# Problems in Binding a Sigma Factor's Helical Surface

The surface that the binder covers is built mostly from the target's helices. Its centre is a greasy patch of leucine, isoleucine, valine and phenylalanine side chains. Around that patch lie charged residues, acidic in some stretches and basic in others. The target is an RNA polymerase sigma-70 factor of the ECF subfamily, from Reichenbachiella; sigma factors guide RNA polymerase to the promoters of genes. The binder is a 93-residue helical minibinder.

Target sequence: MSHTLDQNHLDQNFKVLYFEYYATAQRTAMYVLKQADAAEDVAQNVFLKLWDKRDQLDQLNNPKAYIIQMARNGALDVIKKVAHLSEEHIPLVFEEEFADESVENEEMRQAIEKAVAELSPKCRLVFSLSRFEGLSNSEIAEHLDVSIRTVETQISNALKSFRTDLRHYFVEFLGWVIFVASQSIS

Starting binder sequence: SRRLVRILRKILIYARIVLEEEDLTDEELLEIIKKIIEALKALKKLMPESASYFEVFKEGIKELEELYNAGNTNKEDYVKTIDIMLKAVEKEL

The predicted pose of the binder on its target:
């Protein structure tokens, strides 16, 4: 009786984390690896490790941060083991944010995705967490267990990697927004 | 609507990216800020006044305009205001 009830409770705790955070682990690995199959393998391994520790899951103060750290470390380990990873052109920007956009925004999306894809893996992860997951610099520092100065440096490095191309496309996007808004009013 | 909130978020995120570029000249900064203000003001007319972010955007746009009209070239002052508005929009998502 007690053993059976304890086992069901542990399984439900794991299922809650899996449902809530599997996509987070997969996206985190994708920000590092840019390779779908490898990112999926990392996410599966994260949750295999969480399954092994399922009797301790109630003790996690910040499960999201813990899972992001495991996914980052797993993805970085993949990079170390596989010196020659084939890069895939997989969007790093979430399609949900662009799903409602017209064709005129496609050039901006492609420019951003290209610029982000050219960042180093660590820089890309920090930048992607900041801009696409909406984490503050302090949240990123906490989640990745790095200093806030390191986060600021990585964002600055990302910005140095960007060209005036993003500025050009951003100005065009603002023009589109102004035009669309004026049509809705008139 | 959710589409309006997503567009507002996109503007604010990309504004942060562009404004934090290290080799942005003062003239380029002010030109970009002017465009951001124009876009946000146009979208404000579409914002429901009952939305949780409405008052934050009303004050944020006013503050951006005041900084711009003063000729302020300290991009950190603009980014601070943009971050406040971004936080308000992200609560809707």
């Amino acid at each position: 009786m007690s053993h059976t009830l304890d086992q069901n409770h542990l399984d439900q705790n794991f299922k809650v984390l899996y449902f809530e955070y599997y996509a987070t682990a997969q996206r985190t690995a994708m920000y590092v690896l840019k390779q779908a199959d490898a990112a999926e393998d990392v996410a599966q391994n994260v949750f295999l490790k969480l399954w092994d520790k399922r009797d301790q899951l109630d003790q996690l103060n910040n499960p999201k941060a813990y899972i992001i750290q495991m996914a980052r470390n797993g993805a970085l380990d993949v990079i170390k083991k596989v010196a020659h990873l084939s890069e895939e052109h997989i969007p790093l920007v979430f399609e949900e944010e662009f799903a409602d956009e017209s064709v005129e925004n496609e050039e901006m999306r492609q420019a951003i995705e290209k610029a982000v894809a050219e960042l180093s893996p660590k820089c890309r992860l920090v930048f992607s967490l900041s801009r696409f997951e909406g984490l503050s610099n302090s949240e990123i520092a906490e989640h990745l267990d790095v200093s806030i100065r390191t986060v600021e440096t990585q964002i600055s490095n990302a910005l140095k990697s960007f060209r005036t191309d993003l500025r050009h496309y951003f100005v065009e996007f603002l023009g589109w927004v102004i035009f669309v808004a004026s049509q809705s009013i008139s | 609507s959710r589409r309006l909130v997503r567009i507002l978020r996109k503007i604010l995120i990309y504004a942060r990216i562009v404004l934090e570029e290290e080799d942005l000249t003062d003239e380029e900064l002010l030109e970009i800020i002017k465009k951001i203000i124009e876009a946000l003001k146009a979208l404000k007319k579409l914002m429901p006044e009952s939305a949780s972010y409405f008052e934050v955007f009303k004050e944020g746009i006013k503050e951006l305009e005041e900084l711009y009209n003063a000729g302020n070239t300290n991009k950190e002052d603009y980014v601070k205001t943009i971050d406040i508005m971004l936080k308000a929009v992200e609560k809707e998502l």

In the starting model, two binder helices do most of the work. Helix 1 sets I11 against the target's F173, L174 and V177, and Y14 against M108, I112 and F170. Helix 2 adds I36 against F170 and L43 against V177. Charged pairs frame this core, such as the binder's E20 with the target's R131.

Every structure and every effect below is computed, not measured: likely, perhaps, but unverified.

## 1. L24I

What's the likely effect of L24I, a swap in the loop between helices 1 and 2? Likely a gain in binding, so this mutant becomes the best design so far. Leucine 24 rests on the target's R167, and isoleucine rests there too. The differences appear nearby: the binder's I7 now meets V177, and I32 adds F170 to its contacts. The swap trades one greasy side chain for another of equal size, so a subtle change of shape may be what helps, though the contacts at position 24 don't show why.

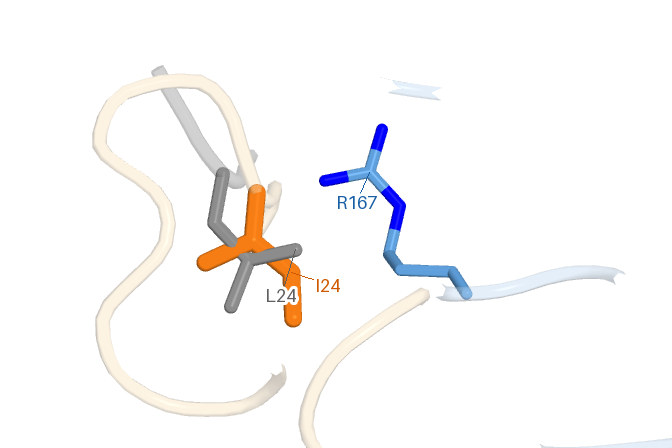
Close-up of L24I near the target's R167, with the old side chain in gray, the new one in orange and the target's residues in blue. Each close-up shows one of several predicted models, with close polar atoms joined by dashes; some don't hold up in repeat predictions, and the text doesn't count them.

## 2. A39D

Please excuse the basic question, but what does A39D do to affinity for the target? It reduces it, by a large predicted margin, and the best design so far stays as it was. Alanine 39 sits on helix 2, where its small side chain touches the target's I178. With aspartate there, the model no longer settles on a reliable placement for the binder. The likely reason is charge: an acidic group gains nothing from a greasy isoleucine and pays to leave water.

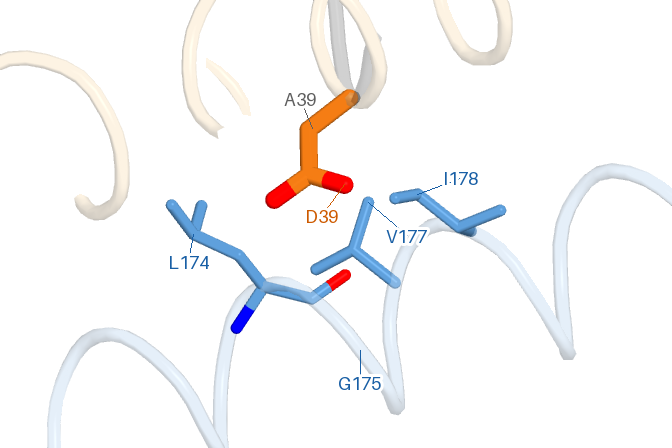
A39D laid onto the earlier design's pose, with the target's L174, G175, V177 and I178.

## 3. Y14W + I17L

Is there any binding benefit from Y14W + I17L, two swaps on helix 1? None is predicted; the pair is a liability and isn't kept. Tryptophan 14 holds on to the target's M108, I112, F170 and F173 and even adds F98. Leucine 17 keeps F127 and R131 and picks up L166, but gives up I112, F132 and F162. Elsewhere, the binder's I7 loses V177. The larger ring at 14 may disturb its neighbours, but the swaps came together, so neither can be blamed alone.

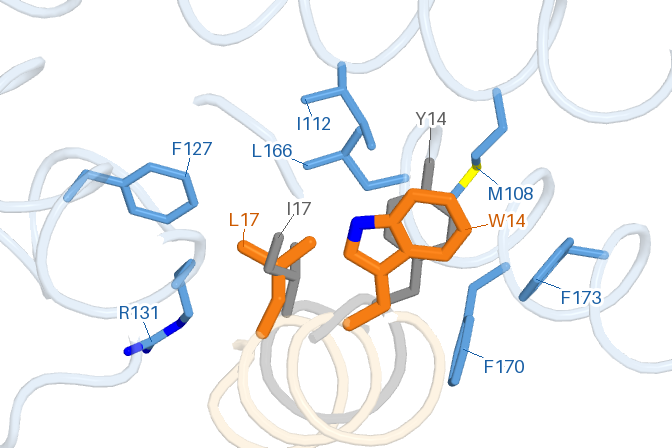
Close-up of Y14W + I17L, with the target's M108, I112, F127, R131, L166, F170 and F173.

## 4. R16W + I32W

How does R16W + I32W look for binding? Poor: predicted binding deteriorates, and the mutant is set aside. On helix 1, the side chain of R16 hydrogen-bonds to the backbone of the target's S130 and lies along R131, despite the like charge. On helix 2, I32 packs against R167 and F170. Once both are tryptophan, neither contact set can be read with confidence. Two much bulkier side chains may be hard to fit into an interface already formed, and the mutant doesn't say which one matters more.

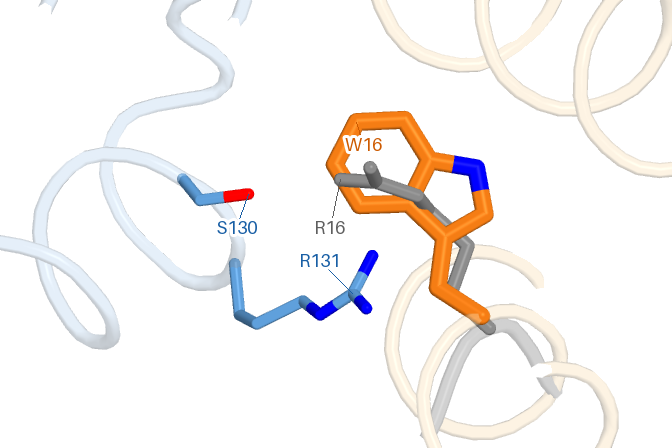
Close-up of R16W, with the target's S130 and R131.

## 5. E20P + I32A

Classify the effect of E20P + I32A on interface affinity: enhancing, neutral, or detrimental? Detrimental, and heavily so by prediction; the best design so far is unchanged. E20, on helix 1, forms a salt bridge with the target's R131, while I32 on helix 2 covers R167 and F170. The mutant has no trustworthy bound arrangement. Proline can't carry a negative charge and tends to break helices, and alanine offers less greasy surface than isoleucine. Either loss could hurt, and their shares can't be separated here.

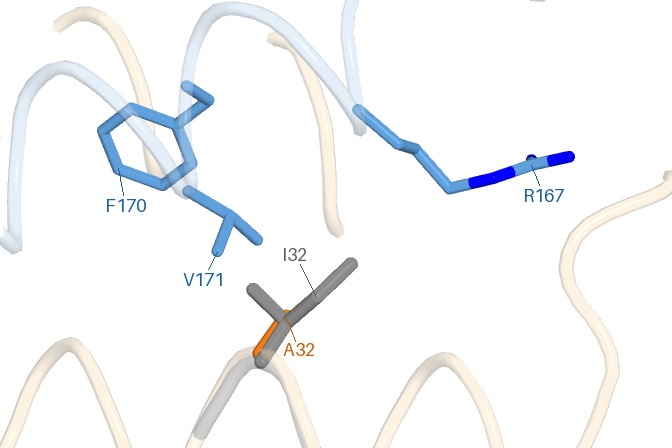
I32A laid onto the earlier design's pose, with the target's R167, F170 and V171.

## 6. I13Y

What's the likely effect of I13Y, a single swap on helix 1? Likely a large loss in binding, so the swap isn't carried forward. Isoleucine 13 packs against the target's F132. Tyrosine could in principle meet another aromatic ring, yet the model finds no dependable position for this mutant. Tyrosine is bigger and carries a polar hydroxyl, so the likeliest problem is that this site suits a more compact, wholly greasy side chain.

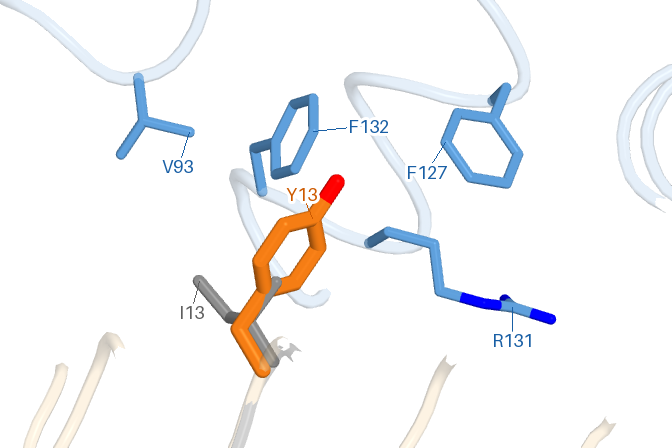
I13Y laid onto the earlier design's pose, with the target's V93, F127, R131 and F132.

## 7. I7G + K87L

What does I7G + K87L do to affinity for the target, if the question isn't too basic? It reduces it greatly, according to the model, and the best design so far stands. I7 sits on helix 1 and packs against the target's V177; K87, on helix 4, only grazes G134. The mutant's placement is unreliable. Glycine has no side chain to cover V177 and also makes helices more flexible, so I7G is the more obvious suspect, but the paired swap leaves that unproven.

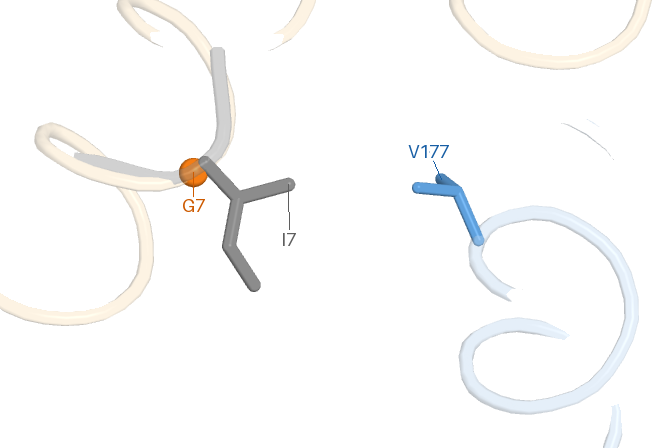
I7G laid onto the earlier design's pose, with the target's V177.

## 8. K10R + E90R

Any binding benefit from K10R + E90R? Yes, a large predicted benefit, and this mutant becomes the best design so far. On helix 1, K10 touches the target's F98, N105 and F173 and hydrogen-bonds to N105. Arginine 10 keeps only F173 and comes near R109, a like charge. On helix 4, E90 has just slight contact with F132, E133 and G134, whereas the side chain of R90 hydrogen-bonds to the backbone of R131 and F132. Those new bonds may explain much of the gain, but the pair doesn't divide the credit.

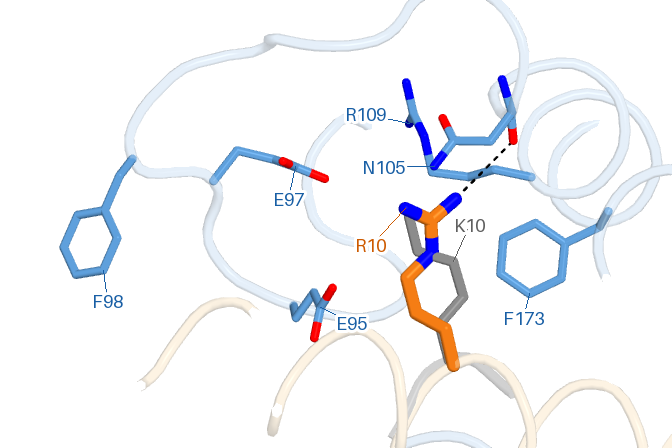
Close-up of K10R, with the target's E95, E97, F98, N105, R109 and F173.

## 9. I11V + M47I

How does I11V + M47I look for binding? Unremarkable, with predicted binding about the same, so the best design so far isn't replaced. Position 11 lies on helix 1, and valine meets the same three target residues as isoleucine: F173, L174 and V177. Position 47 is in a loop and has no steady contact with the target before or after. Valine is slightly smaller but just as greasy, which probably explains why so little changes.

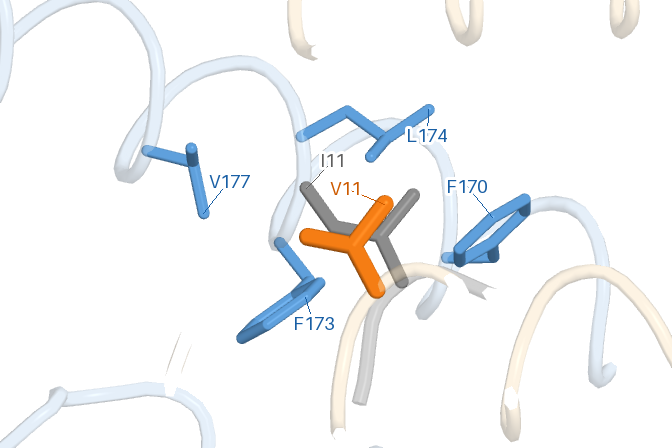
Close-up of I11V, with the target's F170, F173, L174 and V177.

## 10. R90G

Is R90G, on helix 4, enhancing, neutral, or detrimental to interface affinity? Detrimental, by prediction, and R90 stays in the best design so far. The arginine side chain hydrogen-bonds to the backbone of the target's R131 and F132; glycine has no side chain to do so and makes no steady contact. A new salt bridge between the binder's K87 and the target's E139 evidently doesn't make up the difference. Because this swap stands alone, it suggests that the arginine side chain earns its place, at least compared with glycine.

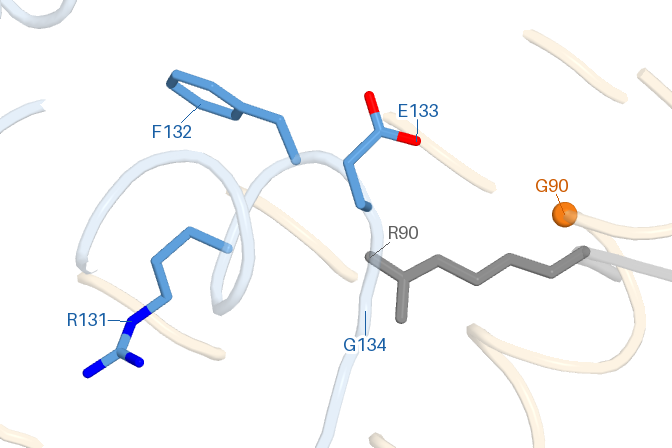
Close-up of R90G, with the target's R131, F132, E133 and G134.

## 11. Y14K + E22D

What's the likely effect of Y14K + E22D? Likely a severe loss in binding, and neither swap is kept. On helix 1, Y14 nestles among the target's M108, R109, I112, F170 and F173. In the loop after it, E22 lies against K160. The mutant can't be placed with confidence. Lysine would bring a positive charge to a largely greasy site that also contains R109, a plausible cause. Aspartate keeps the acid but is shorter, and its part in the loss remains unknown.

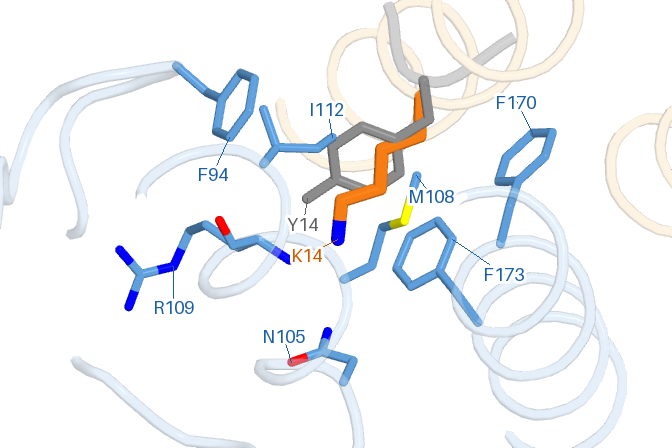
Y14K laid onto the earlier design's pose, with the target's F94, N105, M108, R109, I112, F170 and F173.

## 12. A15G + E21M

To ask something basic again, what does A15G + E21M do to affinity for the target? It raises it, the model predicts, and this mutant becomes the best design so far. On helix 1, A15 packs against the target's F170, and glycine leaves only a faint touch. In the loop, E21 has loose contact with several residues, while M21 packs firmly against F162, L166 and R167. Methionine's long, greasy side chain suits F162 and L166, so it may outweigh what glycine gives up, though the two swaps weren't separated.

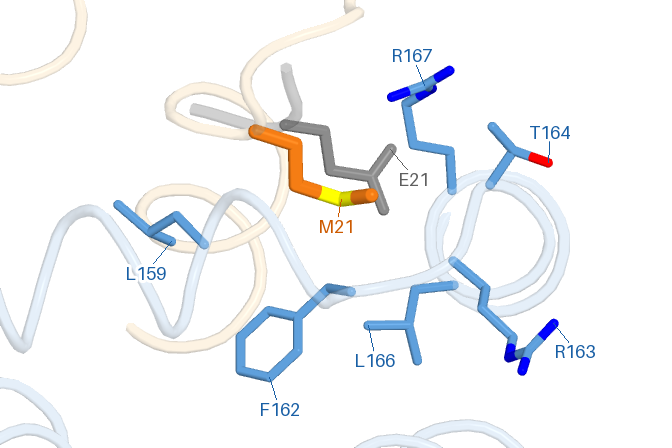
Close-up of E21M, with the target's L159, F162, R163, T164, L166 and R167.

## 13. E22R + E38I

Any binding benefit from E22R + E38I? None; it's a serious liability by prediction, and the best design so far remains. The loop residue E22 lies against the target's K160, and E38 on helix 2 makes only light contact with I178. The model gives no reliable pose for the mutant. Arginine at 22 would set a positive charge beside K160, a likely source of repulsion, but the effect of E38I is mixed in.

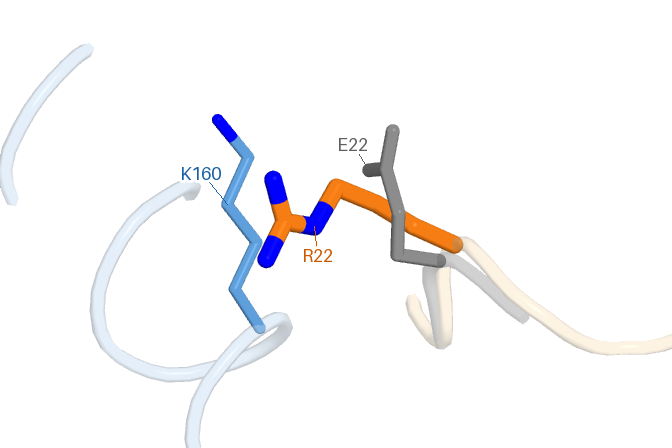
E22R laid onto the earlier design's pose, with the target's K160.

## 14. R16T + E22D

How does R16T + E22D look for binding? Very poor: predicted binding falls far, and both swaps are dropped. On helix 1, R16 lies along the target's R131, although both are positive. E22 again covers K160. Neither new side chain can be placed dependably. Threonine removes the like charge but is also much shorter, so lost reach may cost more than lost repulsion saves. With E22D alongside, that stays a guess.

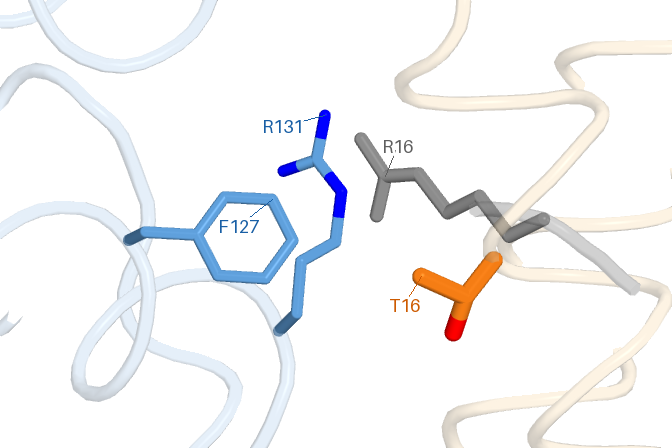
R16T laid onto the earlier design's pose, with the target's F127 and R131.

## 15. R6K

Classify the effect of R6K, on helix 1, on interface affinity: enhancing, neutral, or detrimental? Neutral, or close to it, in the prediction, so the best design so far keeps its arginine. R6 forms a salt bridge with the target's E95, and K6 forms one with D100 instead. Nearby, the binder's R3 gains a hydrogen bond to S102, while R10 loses its salt bridge with E106. Both side chains are positive and several acids lie within reach, which probably explains the even result.

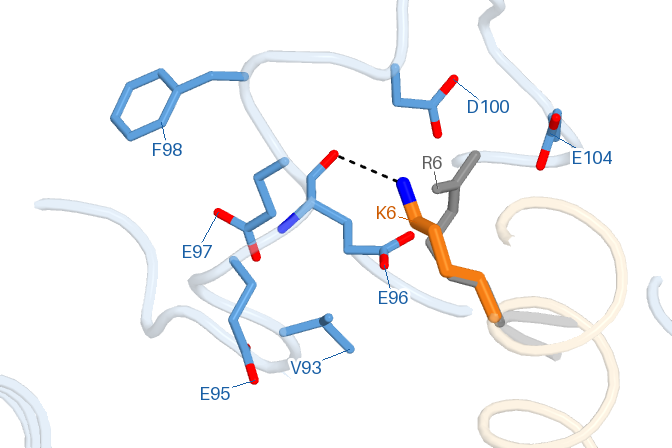
Close-up of R6K, with the target's V93, E95, E96, E97, F98, D100 and E104.

## The design that remains

The overall best is the mutant from problem 12. It carries L24I, K10R, E90R, A15G and E21M, and is predicted to bind far better than the starting design.

Final binder sequence: SRRLVRILRRILIYGRIVLEMEDITDEELLEIIKKIIEALKALKKLMPESASYFEVFKEGIKELEELYNAGNTNKEDYVKTIDIMLKAVRKEL

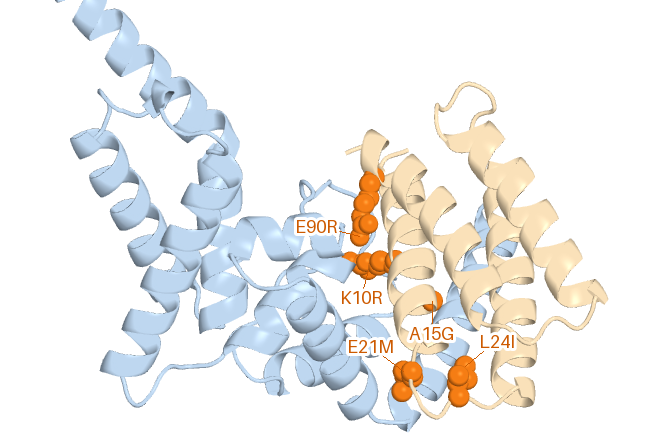
The whole final complex, with the target in pale blue, the binder in pale orange and the side chains that differ from the start as orange spheres.

## What this target wants from a binder

The predictions favor a greasy core on helix 1. Position 7 should cover V177, position 11 should meet F173, L174 and V177, and position 13 should meet F132. Isoleucine serves at all three. Valine seems to do at 11, but tyrosine at 13 looks very costly. Position 14 suits tyrosine; tryptophan and lysine both came with losses, though each had a partner swap. On helix 2, position 39 wants something small and uncharged against I178.

Around the core, charge should complement the target. Positive side chains at 6 and 10 face acids such as E95, E104 and E106, and either arginine or lysine seems to serve at 6. Glutamate at 20 pairs with R131, and glutamate at 22 lies against K160. Every mutant that changed 22 fared far worse, but never with that swap alone. Arginine at 90 is better supported, since glycine there weakens predicted binding. In the loop, isoleucine at 24 is favored over leucine, and methionine at 21 looks useful, with some doubt because it arrived alongside A15G.

What to avoid is an acid against the greasy patch, a positive charge facing K160, and, more tentatively, proline or glycine where helix 1 needs both its shape and its side chains.